# A nanobody against an integrase DNA-binding domain

The nanobody covers a surface made of a helix, a pair of strands and neighbouring loops on an integrase DNA-binding domain-containing protein from Halomonadaceae. The patch is rich in arginine and lysine, interspersed with nonpolar side chains and exposed backbone. All structures and binding outcomes described here are computed, not measured.

Target sequence: MPLTSRKIATTKPGPKTIALSDGLGLELRISPNGHRGWRLRYTRPNGKRNMMSLGPYPEITLAEAREKRTDARRLIAKGIDPVEQRKEKKLEKELADTHTVRAMAKESQAISHRNLKKCGNTVPTKKSRVS

Starting nanobody: EVQLVESGGGLVQAGGSLRLSCVASGISISTGDLAWYRQPPGNERDWVATISDYGTYYADSVKGRFTVSRDNAKNTLYLQMNSLEPEDTATYYCWDHDNDIWGQGTLVTVSS

Structure prediction before any mutation:
């Protein structure tokens, strides 16, 4: 049966970790110390079982956990491991943040040189496209 | 009892075609995510194709040659394999993602 907000709210921690299933691999795990976290059980493209964290409860709500499950299942359907994609996106963001800091530093220097005449306001559009 | 049973494997010459079937019992496979995997001799299983409520998806190595489909009335998943190559030699498994159930597999051997 699908999990409900009422079931979550009324389930108390016990001496062992409790797993409340929402189906399709989604669980809320409640540890004896009261920590509550969302987990997704799934199968990797190589056929091996895996489990990934989707975040803590209540910061991640039941509705948000279900949305994250849906997103992960769409990747799995395409033969993409959601854990591997998460790692790649984190690396891409870290690289982009570093590149942006360098670009902002260069842009600040360029503006400084040109402020004797007028403010410049145009940045060339990057040519890369997602398709 | 819940089962997935593959059939349709066999020996075929390169360039040939085969149609694999996966008949489900004890569960419905008319909705949800169903997939084909294959395990080449001495290797790990590899994902081949998925049919889901949102569409069909294929590994790059089989795109344009393989087609996954299902027949809801027969509770059966199919894999149509065309233009077969020796590299397609493997045991083929169907997998029900929703219930995490595997079939026992059917062997496909593609000779040159």
């Amino acid at each position: 049966m699908p999990l409900t907000s009422r079931k979550i709210a009324t389930t108390k921690p016990g001496p062992k970790t409790i797993a409340l299933s929402d189906g399709l691999g989604l669980e809320l795990r409640i540890s004896p110390n009261g920590h509550r976290g969302w987990r997704l059980r799934y199968t990797r493209p190589n056929g091996k079982r895996n489990m990934m964290s989707l975040g803590p409860y209540p910061e991640i709500t039941l509705a948000e956990a279900r949305e994250k499950r849906t997103d992960a299942r769409r990747l799995i359907a395409k033969g993409i491991d959601p854990v591997e994609q998460r790692k790649e996106k984190k690396l891409e963001k870290e690289l982009a943040d570093t590149h942006t800091v360098r670009a902002m530093a260069k842009e600040s220097q360029a503006i400084s040189h040109r402020n004797l005449k007028k403010c410049g306001n145009t940045v060339p559009t990057k040519k890369s496209r997602v398709s | 009892e819940v089962q997935l049973v593959e059939s349709g494997g066999g020996l075929v010459q390169a360039g040939g075609s085969l149609r694999l079937s996966c008949v489900a019992s004890g569960i419905s496979i008319s909705t949800g995510d169903l997939a084909w995997y294959r395990q080449p001799p001495g290797n790990e299983r590899d994902w081949v194709a998925t049919i889901s409520d949102y569409g069909t998806y294929y590994a790059d190595s089989v795109k344009g040659r393989f087609t996954v489909s299902r027949d809801n009335a027969k509770n059966t998943l199919y894999l149509q394999m065309n233009s077969l190559e020796p590299e397609d030699t493997a045991t083929y498994y169907c997998w029900d993602h929703d219930n995490d159930i595997w079939g026992q597999g059917t062997l496909v051997t593609v000779s040159s």

In the starting model, framework residues Y37 and W47 hydrogen-bond to the backbone of target R44 and P45, respectively. In CDR2, T50 and Y57 meet the helix around target A77, while in CDR3, D98 and D100 form salt bridges with target R73 and R49. Each variant changes the parent sequence, meaning the best nanobody so far.

## 1. D98→F

The CDR3 change D98→F is predicted to be harmful. The aspartate lies against target L24 and pairs with target R73. Phenylalanine cannot replace that salt bridge, which may be why the variant has no reliable placement on the target.

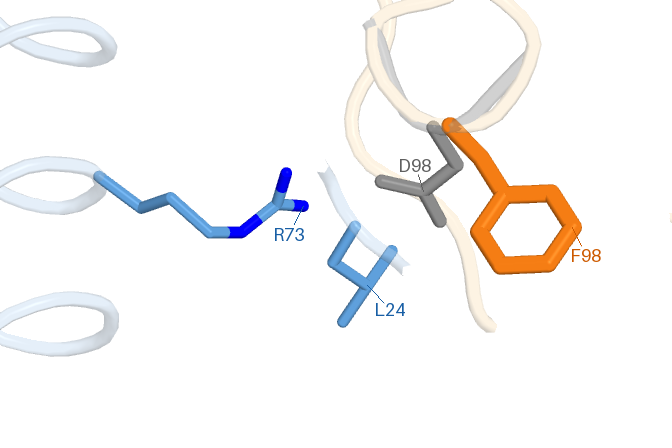
D98→F overlaid on the parent pose, with the old side chain gray, the new one orange, and target L24 and R73 blue. In every panel, a dashed line is a polar contact in that particular model; a bond that most other predictions lack is treated as absent in the text.

## 2. H97→F

With H97→F in CDR3, the modelled interface deteriorates. Histidine rests against target R73 and I76, whereas the variant cannot be positioned with confidence. In this setting, the smaller, polar ring may be the better neighbour for arginine.

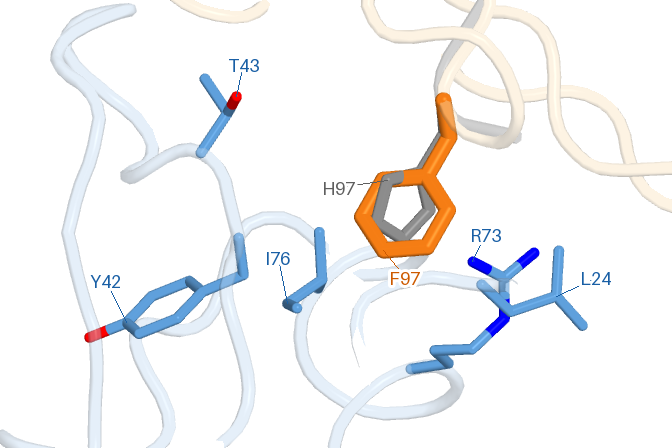
H97→F overlaid on the parent pose, near target L24, Y42, T43, R73 and I76.

## 3. Y54→W

The CDR2 variant Y54→W is inferior by the score. The tyrosine has no persistent target contact to lose, and the tryptophan variant yields no dependable pose, so contacts do not explain the result.

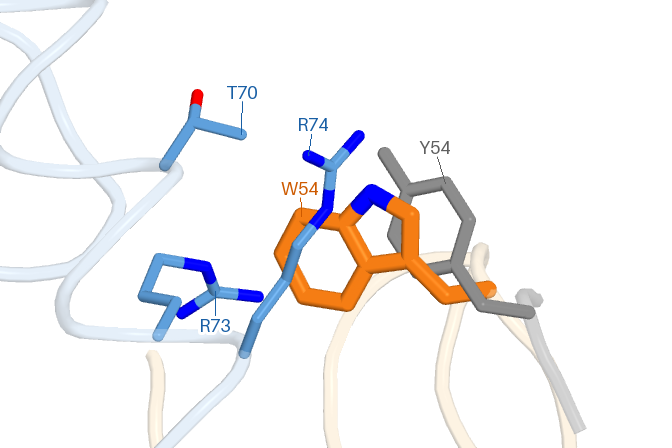
Y54→W beside target T70, R73 and R74.

## 4. D53→E

With D53→E in CDR2, the modelled interface improves. Glutamate extends the same negative charge by a methylene group, but neither residue touches the target steadily, leaving the cause unclear. E53 is carried forward into the parent sequence.

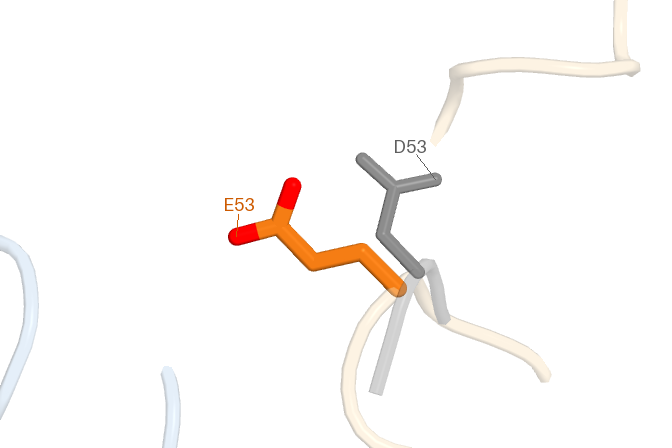
D53→E, with no target residue close enough to be drawn.

## 5. T50→M, Y54→Q, Y57→N, D100→S

Together, T50→M, Y54→Q, Y57→N and D100→S are computed to be strongly unfavorable. In the parent sequence, T50 hydrogen-bonds to the backbone of target A77, Y54 leans on target R74, and Y57 covers target A77 and K78. D100 hydrogen-bonds to target T43 and pairs with target R49. No credible pose remains once these rings and polar groups are replaced, although no single change can be blamed.

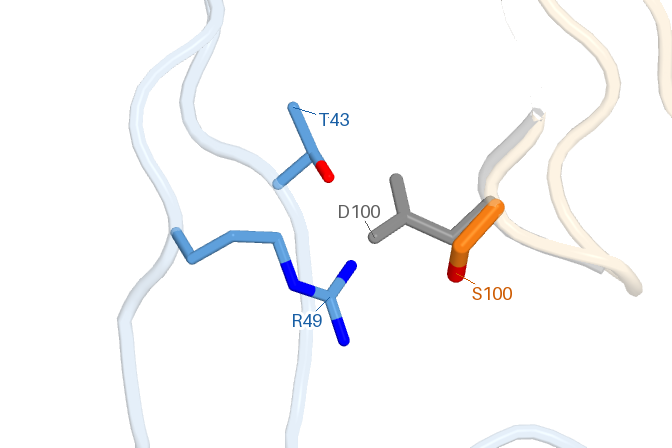
D100→S overlaid on the parent pose, with target T43 and R49.

## 6. D98→F

D98→F, now alongside E53, is predicted to be very harmful. The aspartate still contacts target L24 and R73, and its replacement again leaves the placement uncertain. This parent sequence appears to depend on the salt bridge too.

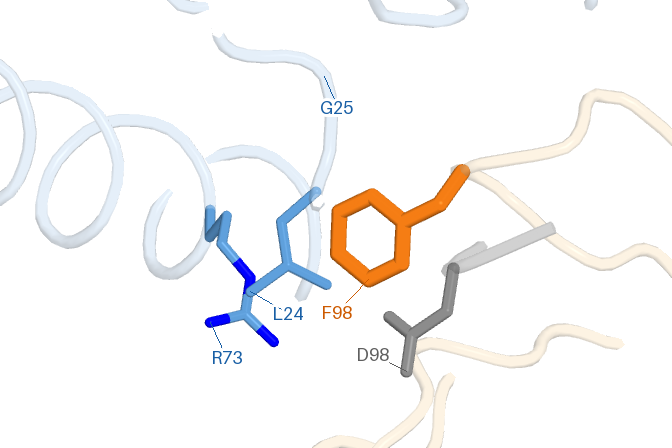
D98→F beside target L24, G25 and R73.

## 7. S52→R, Y57→I, D98→E, D100→A

The variant combining S52→R, Y57→I, D98→E and D100→A is far inferior by the score. It removes the ring over target A77 and K78, lengthens the acid paired with target R73, and deletes the one facing target T43 and R49. S52 has no steady contact, but arginine there adds positive charge near a basic surface. Any of these could account for the lack of a reliable pose.

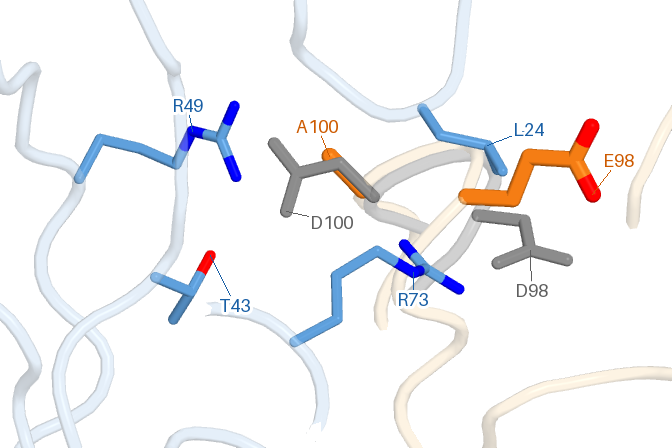
D98→E and D100→A overlaid on the parent pose, with target L24, T43, R49 and R73.

## 8. H97→F

When H97→F is made in the E53 background, the modelled interface deteriorates sharply. Histidine still sits against target R73 and I76, and the variant has no convincing placement. Phenylalanine may again fit poorly in the space between them.

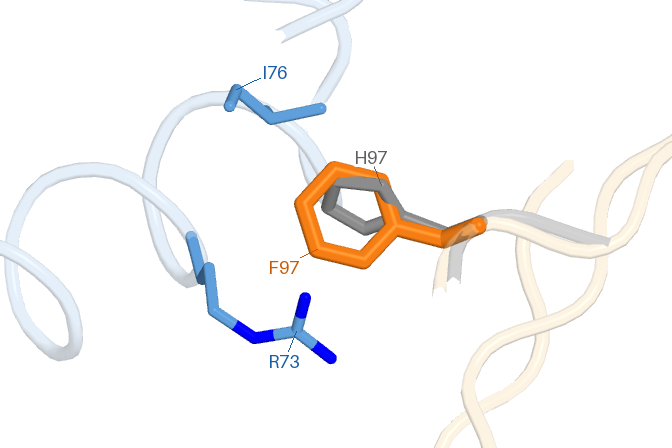
H97→F overlaid on the parent pose, with target R73 and I76.

## 9. T50→N, Y57→V, H97→Y, D98→S

The changes T50→N, Y57→V, H97→Y and D98→S are jointly computed to be highly unfavorable. The original residues line the helix at target R73, I76, A77 and K78. Losing a ring and a salt bridge while reshaping the other contacts plausibly explains why no trustworthy pose emerges, but the effects cannot be separated.

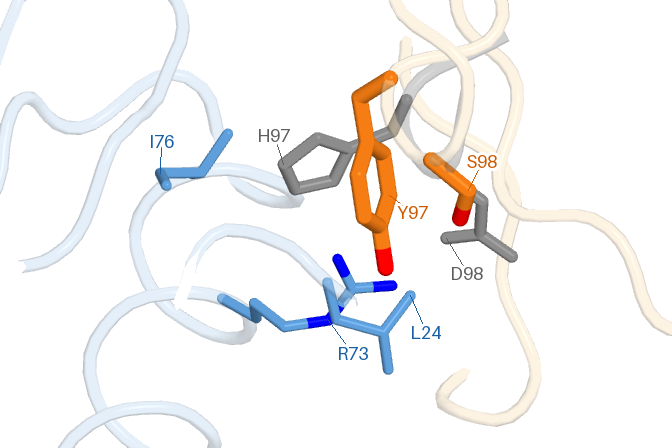
H97→Y and D98→S overlaid on the parent pose, with target L24, R73 and I76.

## 10. Y57→D

On its own, Y57→D is predicted to be severely harmful. Tyrosine lies across target A77 and K78. Aspartate could in principle pair with the lysine, yet the variant finds no dependable pose, suggesting that nonpolar coverage matters more here than charge.

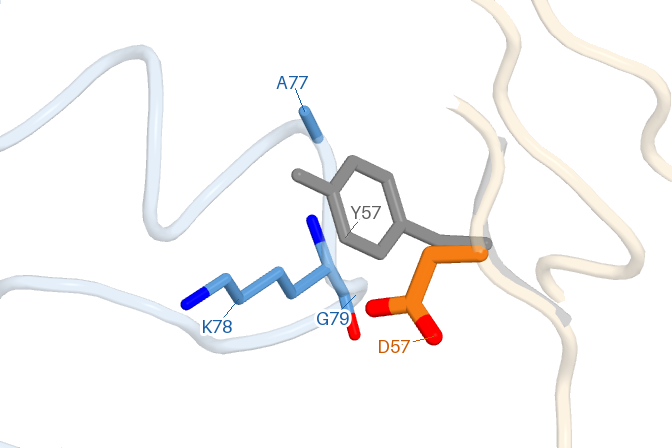
Y57→D overlaid on the parent pose, with target A77, K78 and G79.

## 11. Y57→W

Y57→W gives a variant that is greatly inferior by the score. The residue that covers target A77 and K78 stays aromatic, but the placement becomes uncertain. The larger indole may not fit where a six-membered ring does.

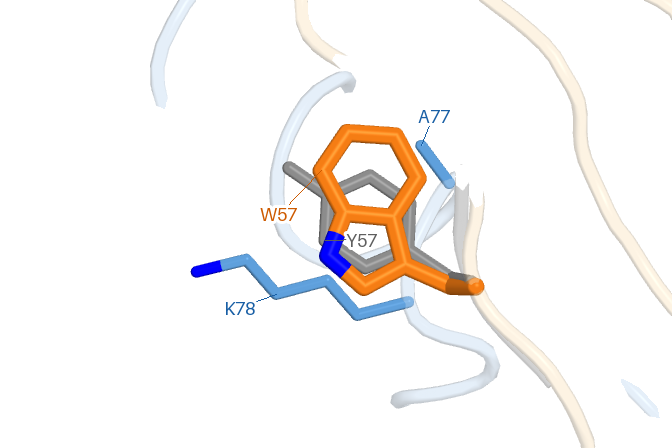
Y57→W beside target A77 and K78.

## 12. Y54→W, Y57→F, D98→F, D100→A

Together, Y54→W, Y57→F, D98→F and D100→A are computed to be favorable. Where Y54 meets only target R74, W54 spreads over target R73, R74 and A77. F57 keeps the contacts with target A77 and K78 without a hydroxyl. F98 stays against target L24 but gives up the salt bridge to target R73, while A100 loses the bonds to target T43 and R49 and only grazes the latter.

Other contacts shift as well: E53 now pairs with target R73, W95 reaches target R49, and H97 no longer packs against target R73 and I76. These new partners for the arginines may explain why Y54→W and D98→F, each unfavorable alone, are accepted here. Credit belongs to the combination, and all four changes are carried forward.

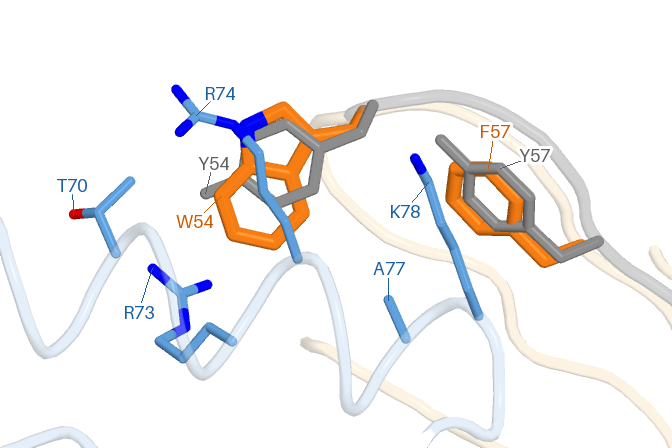
Y54→W and Y57→F, with target T70, R73, R74, A77 and K78.

## 13. N99→R

The CDR3 change N99→R is predicted to be helpful. Neither asparagine nor arginine makes a lasting contact with the target, so the contacts offer no explanation. R99 joins the parent sequence.

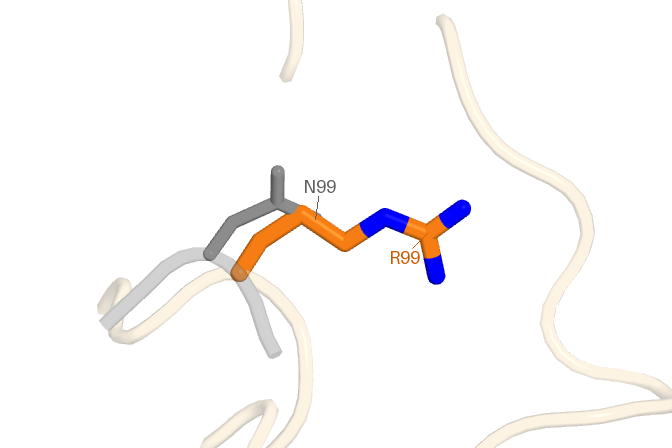
N99→R, with no target residue close enough to be drawn.

## 14. H97→F

In this parent sequence, H97→F is predicted to be harmless, with no clear gain. Histidine now only brushes target I76, and phenylalanine settles against it more fully. The position may be more tolerant because it no longer engages target R73. H97 is retained.

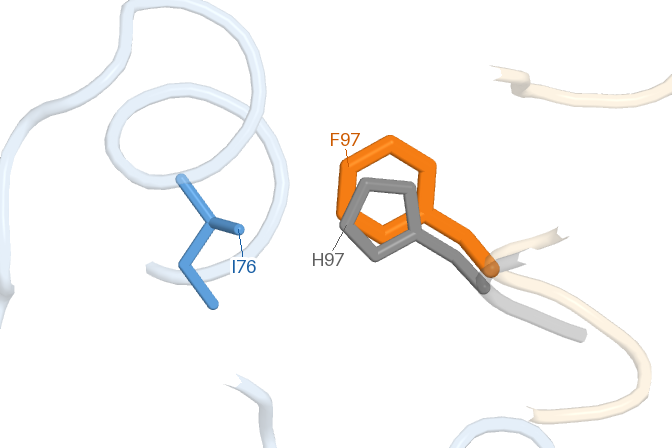
H97→F beside target I76.

## 15. E53→D, W54→F, F57→Y, F98→D

With E53→D, W54→F, F57→Y and F98→D, the modelled interface deteriorates. The shorter D53 loses the salt bridge to target R73, and F54 reaches only target R74. Y57 preserves the contacts with target A77 and K78, while D98 stays on target L24 and regains its pairing with target R73. That restored bridge apparently does not offset the losses in CDR2, though no change is isolated.

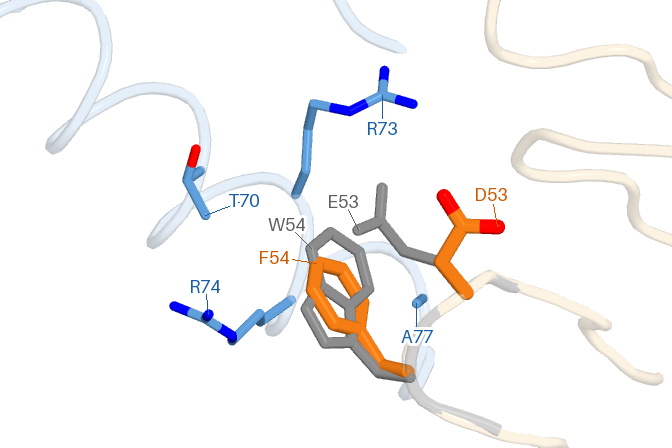
W54→F and E53→D, with target T70, R73, R74 and A77.

## 16. F57→V

F57→V is computed to be strongly unfavorable. Phenylalanine spans target A77 and K78, whereas the valine variant cannot be placed reliably. Hydrophobicity alone seems insufficient, probably because a short, branched side chain lacks the ring's reach and flat face.

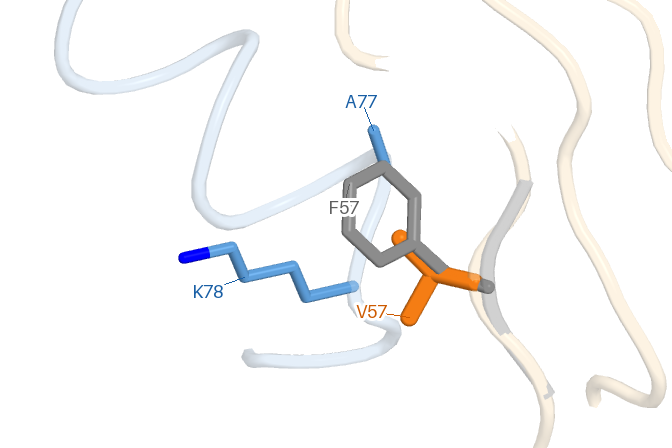
F57→V overlaid on the parent pose, with target A77 and K78.

## 17. T50→I, S52→T, F57→N, W95→Y

The variant carrying T50→I, S52→T, F57→N and W95→Y is far inferior by the score. It removes the hydroxyl bonded to the backbone of target A77 and the ring over target A77 and K78. It also enlarges S52, which just skims target A77, and shrinks the ring on target T43 and R49. No convincing pose results, and the contribution of each change is unresolved.

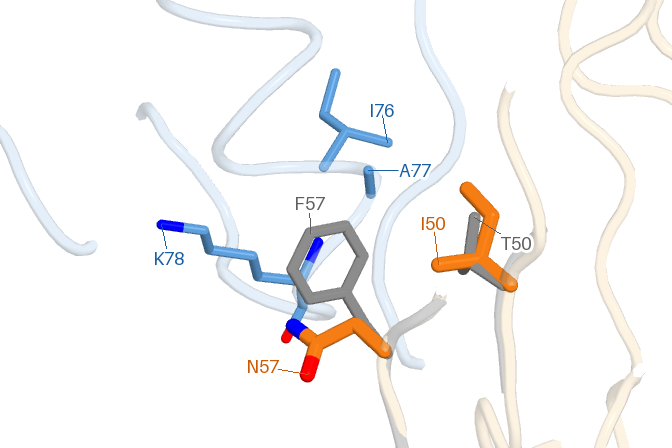
F57→N and T50→I overlaid on the parent pose, with target I76, A77 and K78.

## The final design and what the predictions favor

The best design is variant 13, which carries D53→E, Y54→W, Y57→F, D98→F, N99→R and D100→A. It is far superior to the start by the score, and its interface is predicted with moderate confidence.

Final sequence: EVQLVESGGGLVQAGGSLRLSCVASGISISTGDLAWYRQPPGNERDWVATISEWGTFYADSVKGRFTVSRDNAKNTLYLQMNSLEPEDTATYYCWDHFRAIWGQGTLVTVSS

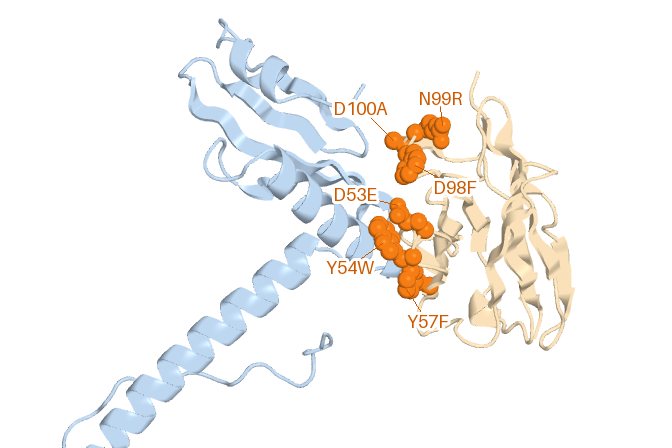
The final complex, with the target pale blue, the nanobody pale orange, and side chains that differ from the start as orange spheres.

The predictions favor aromatic coverage of the target helix, with acidic partners for its R73, supplied in the final model by binder D33 and E53. The best combination places tryptophan at 54 across the helix, phenylalanine at 57 over target A77 and K78, and phenylalanine at 98 against target L24. Binder Y37, W47 and T50 provide hydrogen bonds to the target backbone, while W95 and W102 cover the strands, although none of these is varied alone. R99 is favored without an evident contact.

The predictions argue against replacing the six-membered ring at binder position 57 with an acidic, short branched or bulkier side chain. They also disfavor introducing W54 alone into the starting sequence, exchanging H97 for phenylalanine while it lies against target R73, and removing the acid at 98 unless another takes over the pairing with that arginine.